Designing a minibinder against an Aeromonas glycosyl transferase

The target is a putative group 2 glycosyl transferase from Aeromonas.

Target sequence: MKVSIITATYNSAATIERCLSSVAKQTAISQIEHIIIDGRSSDQTLTLVSTFPHIAKVVSEADNGVYDAFNKGLAAATGEIIYYLSSDDHLCDADVIYDILAEFVKDDSLDYLAARVIIKDPATNAEWILHGNELRNGEQEFSHPHHQGFFMKRALLQEYGGFPRSFNIAADSYIMLKTILFKRGDFSDRTVAHFYLGGLSSNIENYNLINRETRIIYELLDLERVNQQDVALALANKNMTLLKRLFHSYLEKEQDVSVLKGRRIGIFGTGIMANIIYMLLEKSGIVTDFFITSLGSDSTFNGRQVWSLHDFPSNVDILFNSVEGEHGDEIVLKLQHKAPVARIIKWHEIYE

Starting binder: MSKSFEEVLNSIADTVLKALEEDIEFRKKILKNPGDYTKEELEGNKKQKKKNSEKYKKLKELRENNEFSMEFVDLVDELARYNFLGQ

This is the structural model for those sequences.
Amino acid sequence: MKVSIITATYNSAATIERCLSSVAKQTAISQIEHIIIDGRSSDQTLTLVSTFPHIAKVVSEADNGVYDAFNKGLAAATGEIIYYLSSDDHLCDADVIYDILAEFVKDDSLDYLAARVIIKDPATNAEWILHGNELRNGEQEFSHPHHQGFFMKRALLQEYGGFPRSFNIAADSYIMLKTILFKRGDFSDRTVAHFYLGGLSSNIENYNLINRETRIIYELLDLERVNQQDVALALANKNMTLLKRLFHSYLEKEQDVSVLKGRRIGIFGTGIMANIIYMLLEKSGIVTDFFITSLGSDSTFNGRQVWSLHDFPSNVDILFNSVEGEHGDEIVLKLQHKAPVARIIKWHEIYE
Amino acid sequence: MSKSFEEVLNSIADTVLKALEEDIEFRKKILKNPGDYTKEELEGNKKQKKKNSEKYKKLKELRENNEFSMEFVDLVDELARYNFLGQ
Repeated sequence: MKVSIITATYNSAATIERCLSSVAKQTAISQIEHIIIDGRSSDQTLTLVSTFPHIAKVVSEADNGVYDAFNKGLAAATGEIIYYLSSDDHLCDADVIYDILAEFVKDDSLDYLAARVIIKDPATNAEWILHGNELRNGEQEFSHPHHQGFFMKRALLQEYGGFPRSFNIAADSYIMLKTILFKRGDFSDRTVAHFYLGGLSSNIENYNLINRETRIIYELLDLERVNQQDVALALANKNMTLLKRLFHSYLEKEQDVSVLKGRRIGIFGTGIMANIIYMLLEKSGIVTDFFITSLGSDSTFNGRQVWSLHDFPSNVDILFNSVEGEHGDEIVLKLQHKAPVARIIKWHEIYE
Repeated sequence: MSKSFEEVLNSIADTVLKALEEDIEFRKKILKNPGDYTKEELEGNKKQKKKNSEKYKKLKELRENNEFSMEFVDLVDELARYNFLGQ
């Protein structure tokens, strides 16, 4: 049984040697057809490639993106199994391909094997095993795999017609997830590759593009993400709900604020909620005297001084707290300690 | 430098409009390559593209009219959740 390993390259001189060396060192080297698809590199990439005698085929020509190169590699491949190894990455150890092919020999009905990938963050040198999104389609549940760990029958990828060209960056996810949903295979605990995080935080367009294509793939394949509590997501949803309630109150003109007239008023916070409270009071003709944050500020907010929790004028009549939840309750106690005669109003009490 | 509520809401709306343009453009690319997808995938994509296009038009009109209505806030919220929070 043979595997075709496809490596697409473009100006990869900095990383190509470790990629190629990791394949050259495989104990199963006689079962590997390593194919290089180069997008017409202008650096030392092709020179370095030429020093590795294990490579079965090199094709160098202009291409129209990574999936064009992947499809050229598919067309050149003759192995029973196909696998894509990035020029930035490398196989974990010398026995990876031996171990993977042994699984396909053991069970020749496998269409795919999804193995584990070690993520490497070069900025921090941190390493961890990838844990992708948990996905569900009816009774099927599985983790979204990484392409650097995904092995499949070449004939199946050919039957699909290769990678769709409509994707810019996530066509591999579409192929993997489609294969898992409709074909027979296994998830393996074998770690097979090191995947290096490349510049994701330095290119916001790629991050947004990945997220959009992935969301659309999940829609195309009728996959839903299994809800795991995401504290940041839950907080964002809660804050948007509260903002909508407060904005609806802003649009209603019939707020009775007569008990606030003539009072000395402070607002804790300088965020969106604090600004909405300020605007509601201003619309009703109620003057805000100052704002408060934990540390204060030398800058003004809405033309008012921003005091610290330790320094704000204690001769205030009413304090609005724009912060909610457990942290908001802590702030109420600190405000009460500093200004024990002030009436403290939580932001949501305005809305009610 | 503090910003008014209207300025913040408009900034979010402009970000959402751009995200919807890119979503709709990608869905057009899928439809231009029908051989790569099943009939069911193409139909689902086409329905969602139509839905997203209708919401884009509505949000853009509300944004250009510069009226801060409950409909505007609700639509910004819905589309922000869809585009950035996976809702």

Every structure and binding outcome here comes from computation, not from measurement.

Q: What do the binder mutations D23E, F26Y, D36N and D74T do?

A: Predicted affinity falls sharply, and the starting design remains the running best. The original Asp23 and Asp74 form salt bridges with target Arg215 and Lys244, Phe26 lies against target Phe167 and Ile216, and Asp36 meets target Pro164. The variant cannot be placed reliably, so no single mutation can be blamed.

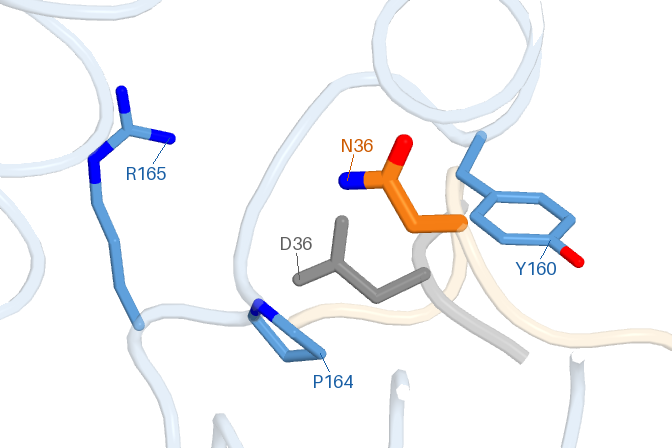
D36N near target Tyr160, Pro164 and Arg165, with the old side chain gray, the new one orange and target residues blue. These views use one predicted model apiece and draw its polar contacts as dashes; only those that persist from model to model count as bonds in the text.

Q: How does a variant with E41D, V73I and R81A fare?

A: Its predicted affinity is much lower, and its position is uncertain. Binder Glu41 originally hydrogen-bonds to target Tyr174, Val73 rests against target Phe247, and Arg81 hydrogen-bonds to target Asn237. Shortening the two polar side chains may put their partners out of reach.

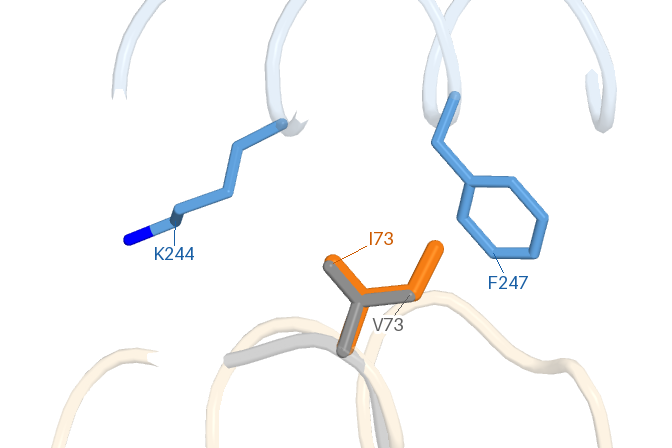
V73I beside target Lys244 and Phe247.

Q: What about E6K with D77V?

A: The pair is predicted to be strongly deleterious. Binder Val77 still touches target Met240 and Lys244 and adds Leu243, but cannot make the salt bridge from Asp77 to Lys244. Binder Lys6 loses the faint contact Glu6 has with target Tyr250. Extra nonpolar contact seems a poor exchange for the charge pair.

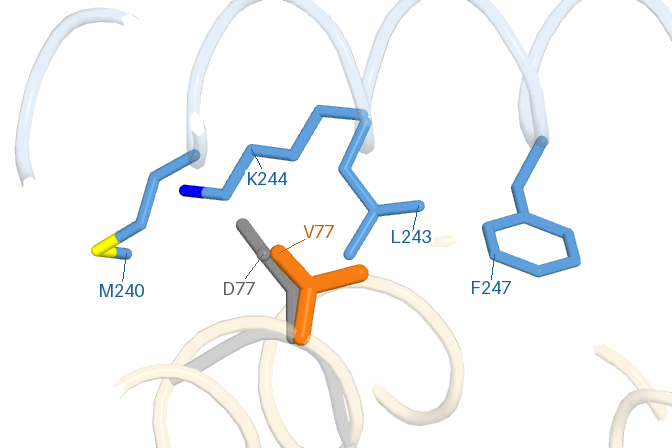
D77V among target Met240, Leu243, Lys244 and Phe247.

Q: What follows from E22D and F26Q?

A: Predicted affinity drops steeply. In the running best, binder Glu22 pairs with target Arg212, and Phe26 covers target Phe167, Glu213 and Ile216. The variant has no trustworthy placement, leaving the cause unexplained.

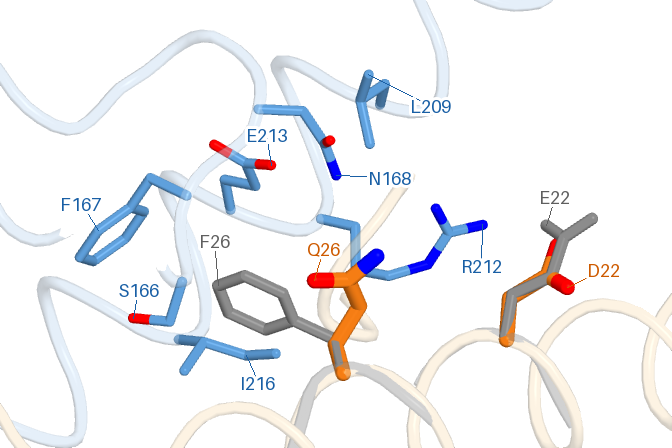
F26Q and E22D near target Phe167, Arg212, Glu213 and Ile216.

Q: What is the effect of R27K, E41R, R81S and Y82M?

A: Predicted affinity is far lower, with no dependable binding geometry. Binder Arg27 and Tyr82 originally engage target Glu219, while Glu41 and Arg81 bond to target Tyr174 and Asn237. Methionine lacks tyrosine's hydroxyl and serine lacks arginine's reach, so lost hydrogen bonds are a plausible cause.

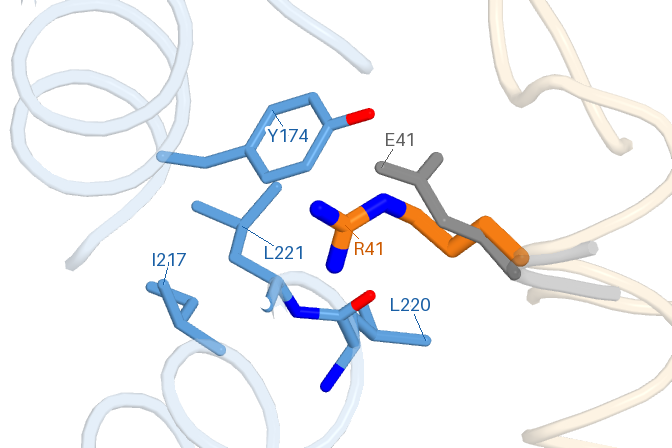
E41R near target Tyr174, Leu220 and Leu221.

Q: How do A19I, E22K, D23Y and K29E compare?

A: They are predicted to be highly deleterious, and the binder's location becomes unclear. Binder Ala19 and Lys29 originally touch target Arg212 and Ser166. The mutations also remove the acids facing target Arg212 and Arg215, and Lys22 may add repulsion.

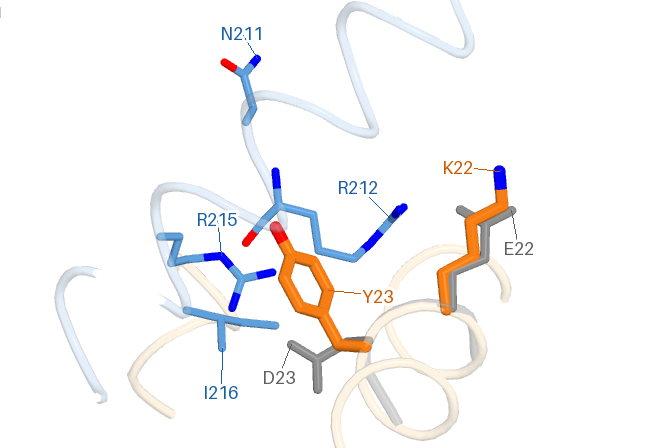
D23Y and E22K near target Arg212 and Arg215.

Q: What happens with F5M and M70H?

A: Predicted affinity rises greatly, and this variant becomes the running best. Binder Phe5 touches target Phe247, Ile276 and Met279, whereas flexible Met5 settles against Leu246, Phe247 and Tyr250. In the third helix, binder His70 retains methionine's contacts with target His248 and Leu251 and adds hydrogen bonds to His248 and Glu252. Either mutation could account for the gain.

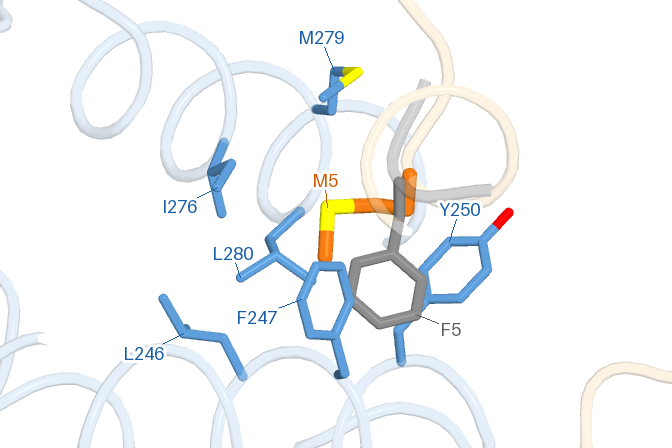
F5M among target Leu246, Phe247, Tyr250 and Met279.

Q: What comes of E6A and A19G?

A: Predicted affinity falls a long way, so neither is kept. Binder position 6 loses its light touch on target Tyr250, position 19 still only grazes target Arg212, and binder His70 loses its bond to target Glu252. Glycine may also loosen the first helix.

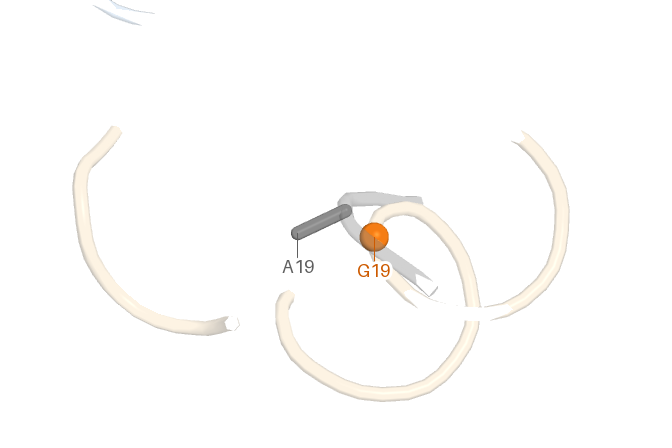
A19G, with no target residue close enough to draw.

Q: And F26R with D74S?

A: Predicted affinity is much lower, and the complex is poorly defined. Arginine replaces the binder's Phe26 ring close to target Arg212, where like charges could repel. Serine cannot reproduce the salt bridge from binder Asp74 to target Lys244, and may miss its hydrogen bond to His248.

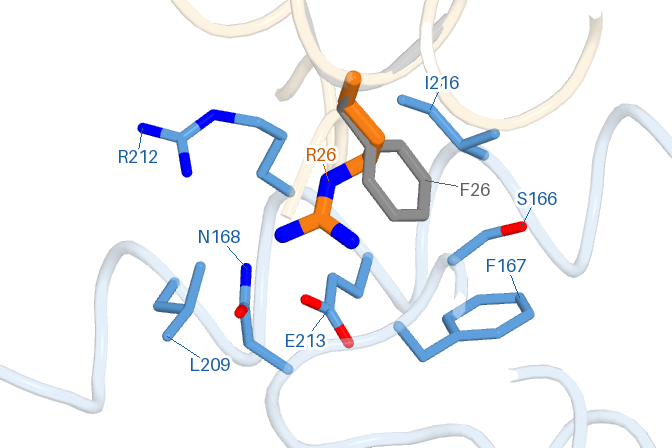
F26R near target Phe167, Arg212, Glu213 and Ile216.

Q: What do E22Y, D23V and F26I do?

A: They are predicted to be very deleterious. The binder shifts, and its salt bridges from positions 22 and 23 to target Arg212 and Arg215 disappear. Tyr22 now meets target Gln229, Val23 has no lasting partner, and Ile26 only brushes target Leu181. The acids may help hold this helix in place.

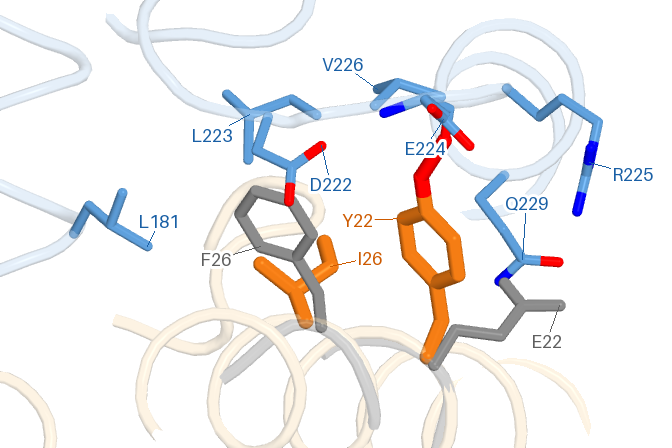
F26I and E22Y with target Leu181, Arg225 and Gln229.

Q: How does the combination E22D, Y37F, Q48K and N83L fare?

A: Predicted affinity is higher, making this the running best. Binder Asp22 preserves the salt bridge to target Arg212, so the shorter acid is tolerated here. In the binder's loop, Phe37 gives up a hydrogen bond to target Ser166 but stays against Phe167, Tyr174 and Leu220. Binder Lys48, like the glutamine it replaces, only skims target Glu219, and the backbone of binder Leu83 gains a hydrogen bond to target Asn211. The credit cannot be divided.

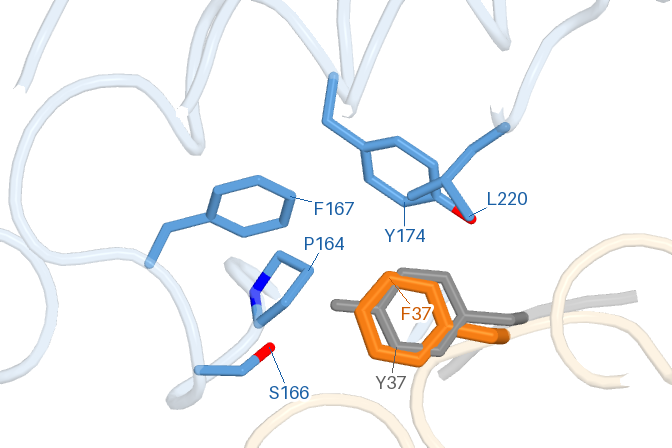
Y37F among target Ser166, Phe167, Tyr174 and Leu220.

Q: What results from F37L and D74Y?

A: Predicted affinity falls heavily. Of the ring's target partners, binder Leu37 keeps only Tyr174, while Tyr74 loses the aspartate's bonds to target Lys244 and His248. Both the aromatic surface and the acid may matter.

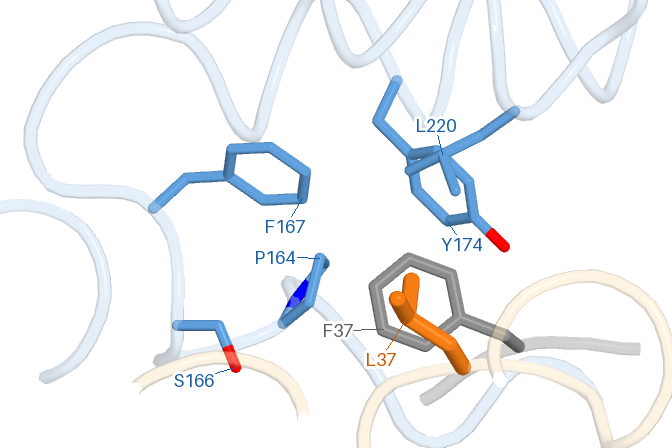
F37L near target Phe167, Tyr174 and Leu220.

Q: What about S4E, E6K, F37Y and K48A?

A: This variant has far lower predicted affinity. Binder Tyr37 regains its hydrogen bond to target Ser166, Glu4 leans on target Met279, and Ala48 remains marginal. However, Lys6 loses the hydrogen bond that Glu6 makes to target Tyr250 in the running best, and binder Ile12 leaves target Phe247. The first helix may be less well seated.

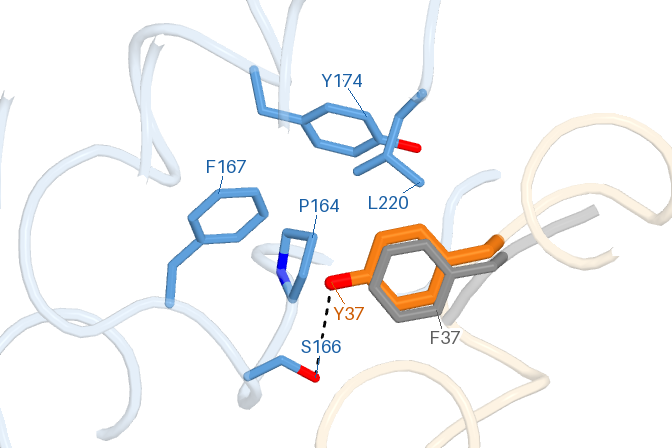
F37Y among target Pro164, Ser166, Phe167 and Tyr174.

Q: What is the effect of S2R, F26Q and K29V?

A: The set is predicted to be beneficial and becomes the running best. Binder Gln26 gives up the ring's contact with target Phe167 but hydrogen-bonds to Arg212, Glu213 and the Ser166 backbone, which suits this partly polar site. Binder Arg2 and Val29 lose hydrogen bonds to target Asn302 and Ser166, while binder Met1 and Met5 gain contact with target Leu280. Asp22 and Gln26 also occur together in an earlier, poorly scoring variant, so their value seems to depend on the surrounding sequence.

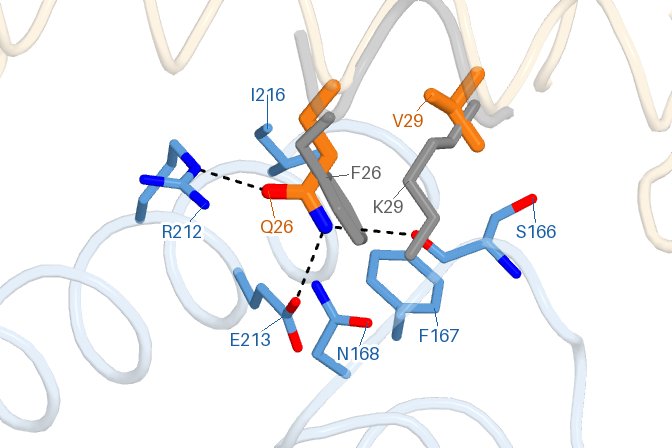
F26Q and K29V near target Ser166, Arg212, Glu213 and Ile216.

Q: What happens with D22E, E41K, K48H and L83I?

A: Predicted affinity declines sharply, and the mutations are dropped. Binder positions 22, 48 and 83 keep their target partners Arg212, Glu219 and Asn211. Lys41 trades the glutamate's hydrogen bond to target Tyr174 for one to the Leu220 backbone, and binder Asp36 also loses its bond to Tyr174. Weaker anchoring there may explain the decline.

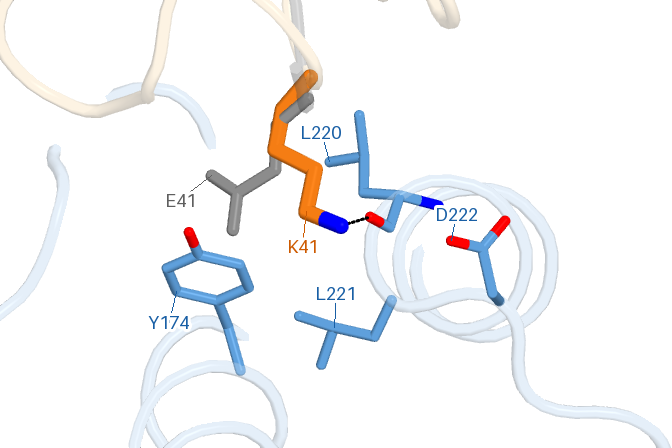
E41K near target Tyr174 and Leu220.

The best design overall carries S2R, F5M, E22D, F26Q, K29V, Y37F, Q48K, M70H and N83L, and its predicted affinity is far higher than the starting binder's.

Final binder: MRKSMEEVLNSIADTVLKALEDDIEQRKVILKNPGDFTKEELEGNKKKKKKNSEKYKKLKELRENNEFSHEFVDLVDELARYLFLGQ

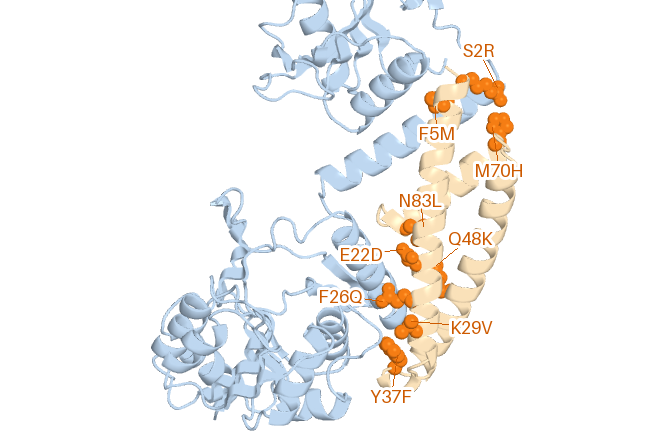
The final complex, with the target pale blue, the binder pale orange and the mutated side chains as orange spheres.

The predictions favor nonpolar side chains at binder positions 5, 8, 9 and 12 around target Phe247, and an aromatic ring at 37 against target Phe167, Tyr174 and Leu220. They favor acids at 22 and 23 facing target Arg212 and Arg215, and at 74 and 77 facing target Lys244. Hydrogen bonds complete the interface: binder Glu41 to target Tyr174, His70 to His248 and Glu252, Arg81 to Asn237, Tyr82 to Glu219 and, in a suitable background, Gln26 to Arg212 and Glu213.

Changes to avoid include removing those acids, replacing Glu6, Glu41 or Arg81, losing the ring at 37, and putting glycine at 19. Each is tried only alongside other mutations, so these preferences remain inferences.